# Reading a nanobody interface, replacement by replacement

Our target is a PEP-CTERM protein-sorting domain-containing protein from Methylobacillus: MNILKSVLVPAAFLVAASSASAADVIDLGELNAGVNTYVDTVAVGAFSTNYTFSLADLSSANFSLTNVEHSNGGISVFNFSNLSYQLYDASNNWLAGAVAGGEFSFANLAAGDYYLTVSGIANGVAGGVYTGSITVAAVPEPSSVAMLLIGFAALGAVARRRNSKL

Our starting binder is this nanobody: QVQLVESGGGLVQAGGSLRLSCAASGFTGSIDGMGWYRQAPGKQRELVAAIMSDGLIIYADFVEGRFTISRGNAKNTVYLQMNSLSVEDTAVYYCATYIKLAPHIRRQYWGQGTQVTVSS

Modelled complex:
Amino acid sequence: MNILKSVLVPAAFLVAASSASAADVIDLGELNAGVNTYVDTVAVGAFSTNYTFSLADLSSANFSLTNVEHSNGGISVFNFSNLSYQLYDASNNWLAGAVAGGEFSFANLAAGDYYLTVSGIANGVAGGVYTGSITVAAVPEPSSVAMLLIGFAALGAVARRRNSKL
Amino acid sequence: QVQLVESGGGLVQAGGSLRLSCAASGFTGSIDGMGWYRQAPGKQRELVAAIMSDGLIIYADFVEGRFTISRGNAKNTVYLQMNSLSVEDTAVYYCATYIKLAPHIRRQYWGQGTQVTVSS
């Protein structure tokens, strides 16, 4: 294949050819405070799955992912090589990531829409299994300094509002 | 709206058994998989067992053969038979499901939970 010799064959074409079907999406919806757990099974081979979710409020958040390995009689039944996960905002900006077994956290993750890309290579004879968690706690919106000052004077109570900075 | 209703929890002596049920209703589309999770006080929620639409069954290691997940005939109901219960199994048990909304899009839903308490 001489794809690299054609200046009219951009890298996006190679990615499209290697991923002939649409990427899988799992919608977690609006996350509640507390632990939001997900699990999935993956057939043998390379995969990529996007977990979409939203936060109603400014939140602290912790993200973790575990390879649920299983072997029987020295044969790897469920496993991954290269299992990792990456967090993006709605504008496709990368925010954080780790390999399975690692975690990452935010003290102040803005309200809005996000997705978590889980990807890797399932190499157990039955594929791979993973479980992940997103632990969320709402924090009081710090309101912009101007909004906080005006709010105390004008409204008497802080109205819950998204800080619009993403 | 989609609802998952768990039942069958309660108080049981150590070594005893309970059978949990979860029924899904109010959905459009097909159920792609169902599972049981638990959360003990002060601990994170953890997978107990799951059954996928293709029949694949997954158990957490701590189950050690004591629990069995199964699906009802209508495929919108899942059961968890719990045998040889110990105090460490005390938790709120939650049902969760994936409902397929489109060919490559699934959405996750949770039940309200049912309490299981194992006394020594």
């Amino acid at each position: 294949m001489n794809i690299l010799k054609s200046v009219l064959v951009p890298a996006a074409f190679l990615v499209a050819a290697s991923s002939a079907s649409a990427a899988d999406v799992i919608d977690l919806g609006e996350l509640n405070a507390g632990v939001n757990t997900y699990v999935d099974t993956v057939a043998v081979g390379a995969f990529s799955t996007n977990y979409t979710f939203s936060l109603a409020d400014l939140s602290s958040a912790n993200f973790s992912l575990t390879n649920v390995e299983h072997s029987n009689g020295g044969i790897s039944v469920f496993n991954f090589s290269n299992l990792s996960y990456q967090l993006y905002d709605a504008s496709n900006n990368w925010l954080a990531g780790a390999v399975a077994g690692g975690e990452f956290s935010f003290a102040n993750l803005a309200a809005g829409d996000y997705y978590l890309t889980v990807s890797g290579i399932a190499n157990g004879v039955a594929g791979g299994v993973y479980t992940g968690s997103i632990t969320v706690a709402a924090v009081p919106e710090p309101s912009s300094v101007a909004m906080l000052l005006i709010g105390f004077a004008a409204l008497g109570a802080v109205a819950r509002r998204r800080n619009s900075k993403l | 709206q989609v609802q998952l209703v768990e039942s069958g929890g309660g108080l049981v002596q150590a070594g005893g058994s309970l059978r949990l049920s979860c029924a899904a209703s109010g959905f459009t589309g097909s159920i792609d998989g169902m599972g049981w999770y638990r959360q003990a006080p002060g601990k994170q929620r953890e997978l107990v067992a799951a059954i996928m639409s293709d029949g694949l069954i997954i158990y957490a290691d701590f189950v050690e053969g004591r629990f069995t997940i199964s699906r009802g005939n209508a495929k919108n109901t899942v059961y968890l038979q719990m045998n040889s219960l110990s105090v460490e199994d005390t938790a709120v048990y939650y049902c969760a499901t994936y409902i397929k909304l489109a060919p490559h899009i699934r959405r996750q839903y949770w039940g309200q939970g049912t309490q299981v308490t194992v006394s020594s």

We number each chain sequentially, without an antibody numbering scheme. Every structure and binding outcome here is a prediction, with no experiment behind it.

The site centres on two target strands, D24 to D27 and T37 to T41, which offer backbone groups, hydrophobic side chains and three aspartates. The binder's CDR3 loop runs along the first strand, pairing backbone to backbone through H104, R106 and Q108, while its R106 and R107 form salt bridges with target D40 and D27, respectively. CDR2 and the framework lean on the second strand.

Each round starts from the best design so far, which we call the template.

## Round 1: Y98H

Carrying Y98H, the nanobody is predicted to bind more strongly than the start. In this CDR3 position, histidine keeps tyrosine's contact with target I26 and its hydrogen bond to the V39 backbone, and also rests against D40. The smaller polar ring may suit that acidic neighbour.

Elsewhere, binder Q108 and W110 gain hydrogen bonds to the target backbone, and binder D61 meets target H70. Binder Y37 and I58 lose touch with target T37 and V129. Y98H joins the template.

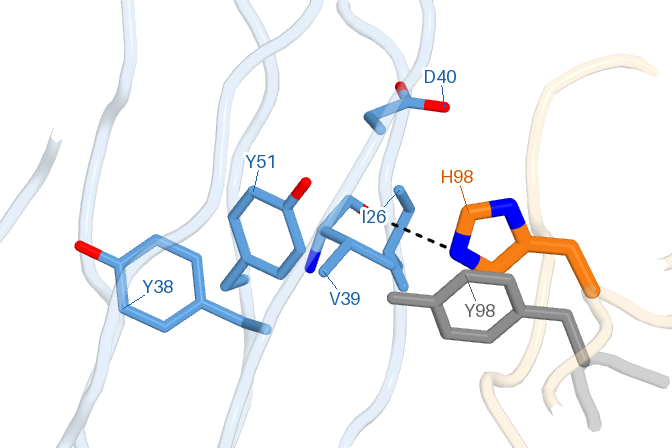
Y98H beside target I26, V39 and D40, with the old side chain gray, the new one orange and target residues blue. These views use one predicted model apiece and draw its polar contacts as dashes; a bond that most other predictions lack is treated as absent in the text.

## Round 2: H104R/Q108L

The H104R/Q108L variant, set against the template, is a far weaker binder in the model. In the template, H104 touches target A22, and Q108 hydrogen-bonds to the backbone of target T37 and V39. Leucine's side chain cannot make such bonds, but with paired replacements and no reliable structure, we cannot assign the cause. The template stays.

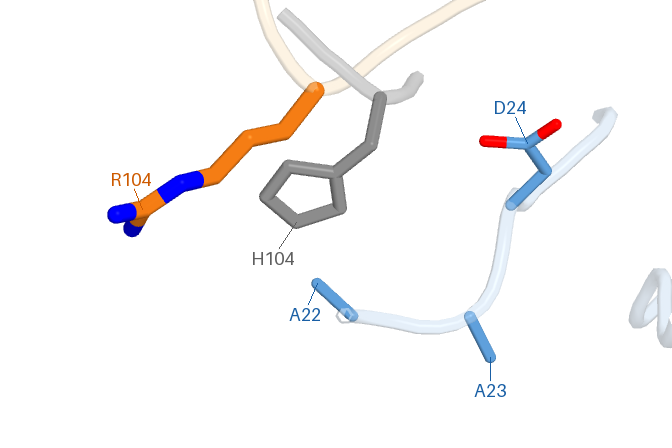
H104R, overlaid on the earlier pose, near target A22, A23 and D24.

## Round 3: I105R

The change is I105R, and the predicted hold on the target is about the same. This CDR3 isoleucine only grazes target V25, and arginine grazes V25 and D27. It forms no salt bridge, so simply putting a positive charge near an aspartate seems insufficient. We keep isoleucine.

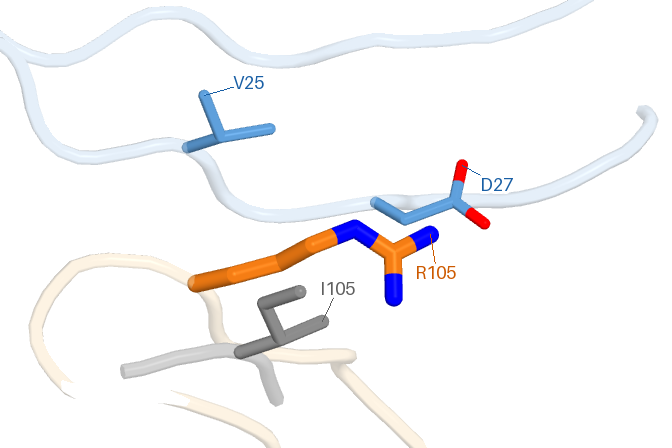
I105R with target V25 and D27.

## Round 4: R107N

Consider R107N and its consequence for complex formation: a large predicted loss. Binder R107 lies against target D27 and forms a salt bridge with it. Asparagine is shorter and neutral, so losing that bridge is a plausible cause, although the variant cannot be placed with confidence. R107 stays.

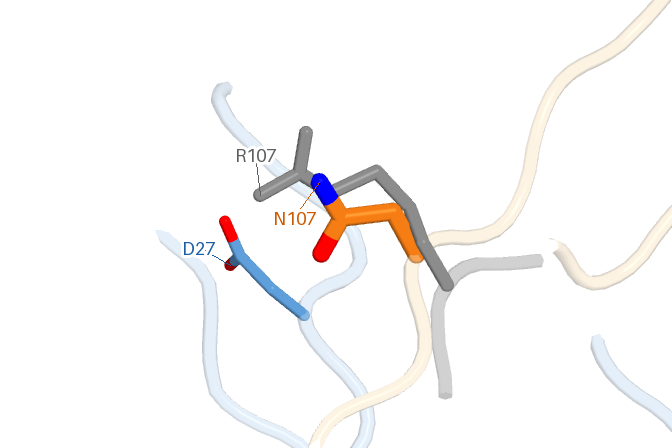
R107N with target D27.

## Round 5: H98N/H104I

We try H98N/H104I, and modelled binding drops sharply. Both CDR3 rings go, one from beside target I26 and D40, the other from beside target A22. No dependable structure emerges to tell us which matters more, and we adopt neither replacement.

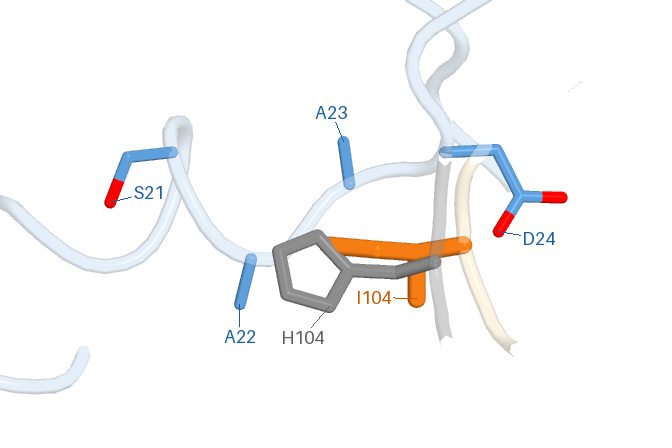
H104I near target A22, A23 and D24.

## Round 6: I105Y/Q108R

Carrying I105Y/Q108R, the nanobody is expected to bind more weakly than the template. Tyrosine settles against target V25 and D27 and hydrogen-bonds to D27. Arginine reaches target Y38 but lacks glutamine's hydrogen bond to the V39 backbone.

The binder also shifts, bringing its D32 near the like-charged target D40 and losing contacts that include the one between its H98 and that aspartate. These costs may outweigh the gains. The template stands.

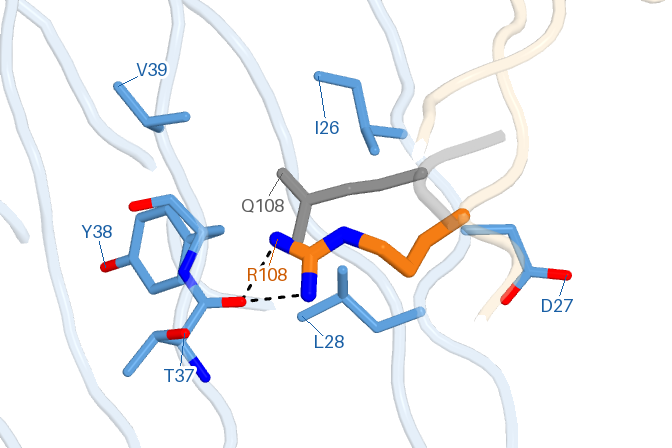
Q108R among target D27, L28, T37, Y38 and V39.

## Round 7: H98L/H104R

The H98L/H104R variant, set against the template, is a much weaker binder by prediction. Leucine could cover target I26, but its side chain cannot replace histidine's hydrogen bond to the V39 backbone. That is only a possible cause, since position 104 changes too and the binding arrangement is uncertain. We keep the template.

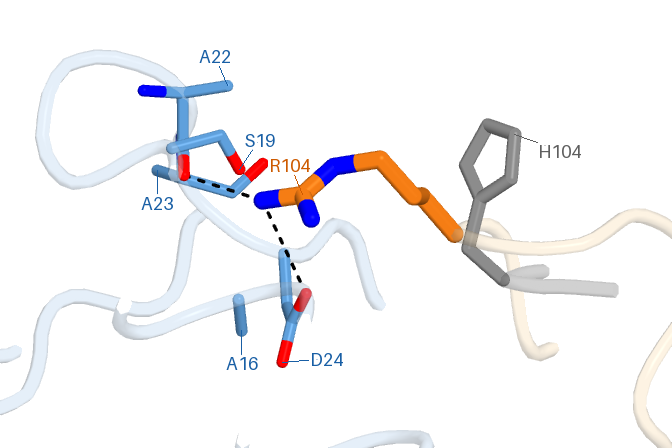
H104R near target S19, A22 and D24.

## Round 8: Y59M/H98Q

The change is Y59M/H98Q, and the computed hold is far looser. In the template, CDR2's Y59 hydrogen-bonds through its backbone to target H70, which methionine could do in principle. Glutamine at binder position 98 remains polar but lacks the ring that lies against target I26 and D40. Shape may matter, though we have no trustworthy structure and cannot separate the replacements. Neither is kept.

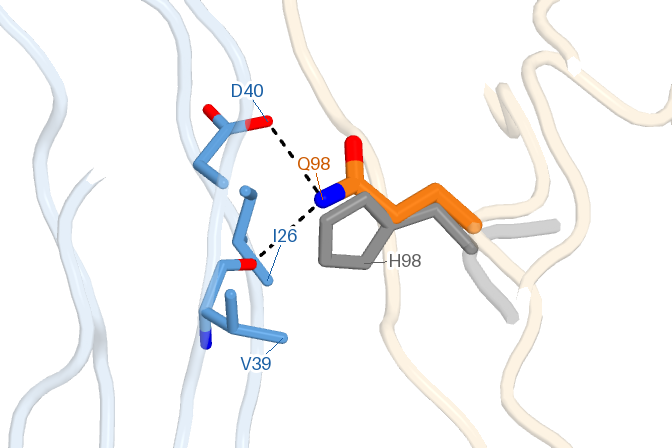
H98Q with target I26, V39 and D40.

## Round 9: M52N/I105Y

For M52N/I105Y, the predicted consequence for complex formation is a gain. In CDR2, M52 only brushes target T41, and asparagine makes no lasting contact. In CDR3, tyrosine turns a glancing touch on target V25 into real contact with V25 and D27, plus a hydrogen bond to D27.

A broad ring tipped with a hydroxyl plausibly suits this partly hydrophobic, partly acidic patch. That casts suspicion on Q108R in round 6, although M52N may contribute here. Both M52N and I105Y enter the template.

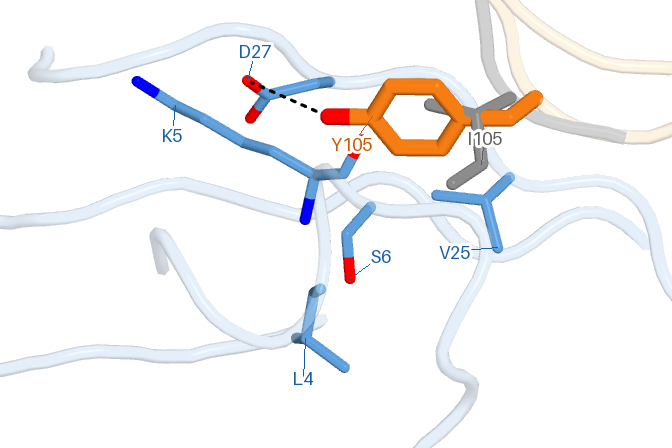
I105Y with target K5, V25 and D27.

## Round 10: Y59R/R107H

We try Y59R/R107H, and binding falls steeply, according to the model. Binder Y59 now only skims target H70, whereas R107 still forms its salt bridge with target D27. Histidine is shorter and mostly uncharged, so the result echoes R107N. The complex is too uncertain to inspect, and Y59R may share responsibility. The template is unchanged.

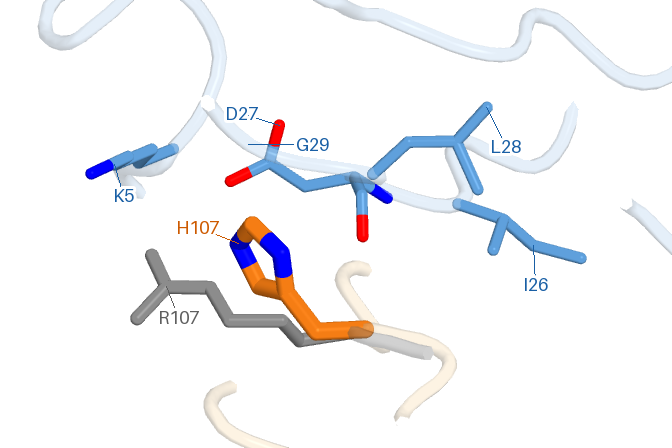
R107H, overlaid on the earlier pose, near target I26, D27 and L28.

## Round 11: H98W

Carrying H98W, the nanobody is predicted to be a far weaker binder. We get no reliable placement, but tryptophan may be too bulky for the space beside target I26, V39 and D40. Size alone is unlikely to be the rule, since variants with asparagine, leucine or glutamine here also fare badly, albeit with partner replacements. H98 stays.

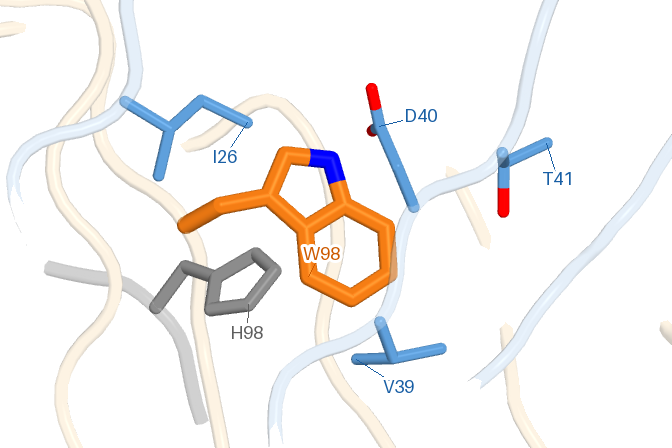
H98W with target I26, V39, D40 and T41.

## Round 12: K100R/H104R

The K100R/H104R variant, set against the template, is a stronger binder in the model. Neither residue at CDR3 position 100 holds a steady target contact. At 104, arginine preserves the backbone pairing with target V25 and exchanges histidine's hydrogen bond to D24 for a salt bridge. It also lies against target A22 and hydrogen-bonds to its backbone.

Reach and charge offer a likely explanation, though K100R may help. The result also suggests that the losses in rounds 2 and 7 owe more to Q108L and H98L, bearing in mind that the template has changed. Both arginines carry forward.

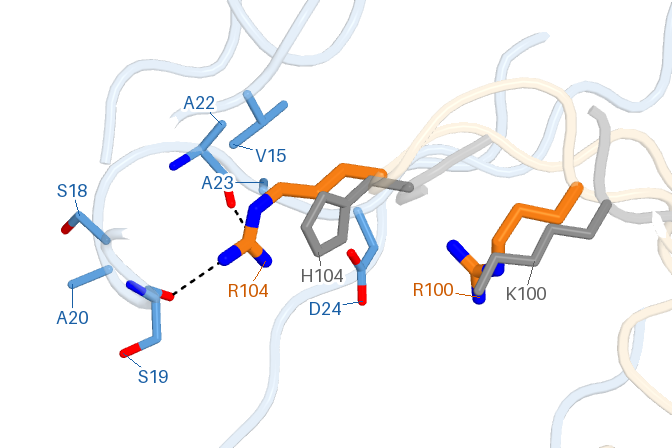
H104R and K100R with target S19, A20, A22 and D24.

## Round 13: R106Y/Q108R

The change is R106Y/Q108R, and the predicted hold is much looser. Backbone pairing survives, and tyrosine touches target D24 and I26. However, binder position 106 loses its salt bridge to target D40, and 108 again loses its hydrogen bond to target V39. The binder shifts, rearranging framework contacts and parting its I58 from target F78. Backbone pairing alone appears insufficient, and we keep the template.

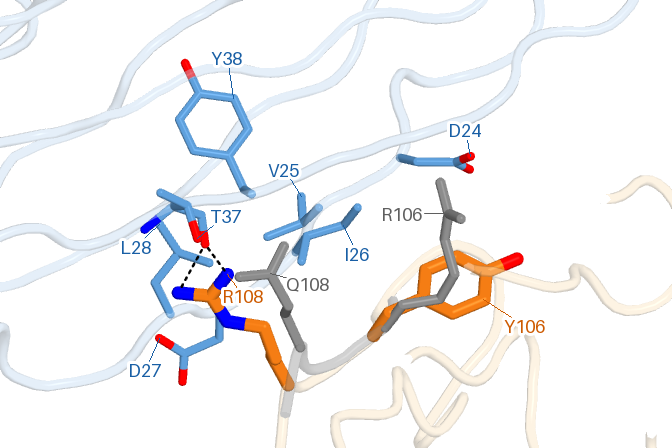
Q108R and R106Y with target D24, I26, D27, T37 and Y38.

## Round 14: L101W/R104L

For L101W/R104L, the computed consequence is a large loss in complex formation. Binder position 101 makes no sustained contact before or after. Leucine at 104 keeps the backbone pairing with target V25 but gives up the A22 contacts and the D24 salt bridge, and binder Y105 lets go of target D27. Binder R100 takes over a bridge to D24, apparently without making up the difference. Neither replacement is kept.

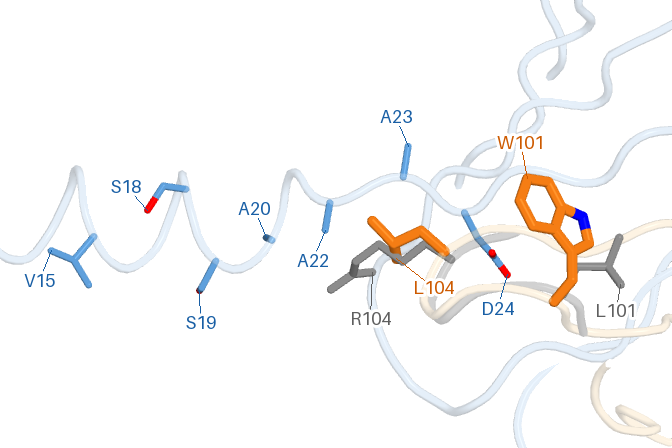
R104L and L101W with target S19, A20, A22 and D24.

## Round 15: R106E

We try R106E, and predicted binding plunges. Binder R106 lies across target I26 and pairs its charge with D40. Glutamate would put a negative charge beside that aspartate. Repulsion is a reasonable inference, though there is no credible structure to confirm it. R106 stays.

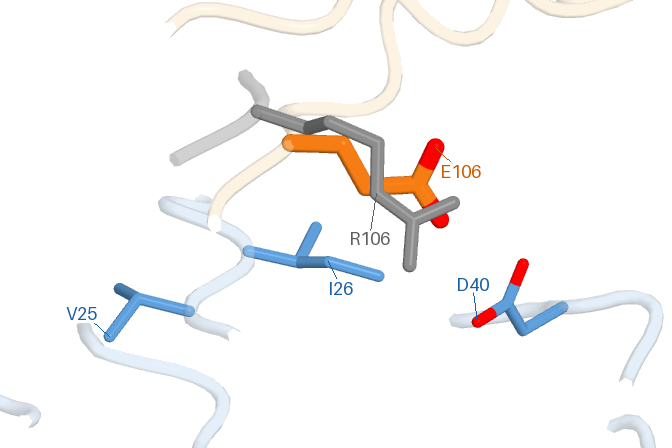
R106E, overlaid on the earlier pose, with target V25, I26 and D40.

## Round 16: A102G

Carrying A102G, the nanobody is expected to bind about as well as the template. Neither residue at this CDR3 position steadily engages the target, so the methyl group seems dispensable. We retain alanine.

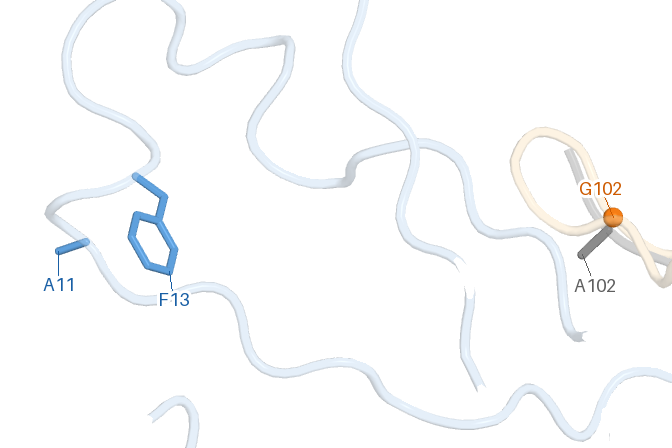
A102G with target A11 and F13.

## The design carrying M52N/Y98H/K100R/H104R/I105Y

The best design overall comes from round 12. It is predicted to bind far better than the start, and its interface is modelled with confidence.

Here is its sequence: QVQLVESGGGLVQAGGSLRLSCAASGFTGSIDGMGWYRQAPGKQRELVAAINSDGLIIYADFVEGRFTISRGNAKNTVYLQMNSLSVEDTAVYYCATHIRLAPRYRRQYWGQGTQVTVSS

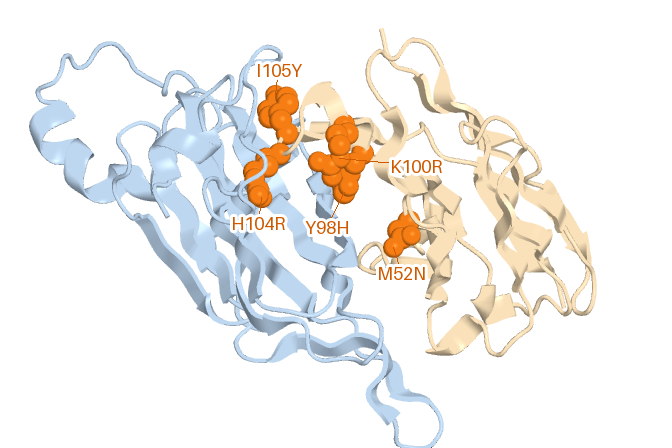
The final complex, with the target pale blue, the binder pale orange and side chains that differ from the start as orange spheres.

## What this target wants

The predictions favor a CDR3 that pairs its backbone with target V25 and D27 and meets the aspartates with long, positive side chains: binder R104 for target D24, R106 for D40 and R107 for D27.

They also favor a compact polar ring, histidine, at binder position 98 and glutamine at 108, both hydrogen-bonding to the second strand's backbone. Tyrosine at 105 adds cover over target V25 and D27, though its benefit appears only together with M52N, as that of R104 does with K100R. Around this core, binder Y37, R45 and W110 cover target T37 and V39, binder I58 meets target T41 and F78, and binder D61 bonds to target H70.

By these predictions, we should avoid removing or reversing the charges that face the aspartates, putting tryptophan at 98, or giving up the side-chain hydrogen bonds at 98 and 108.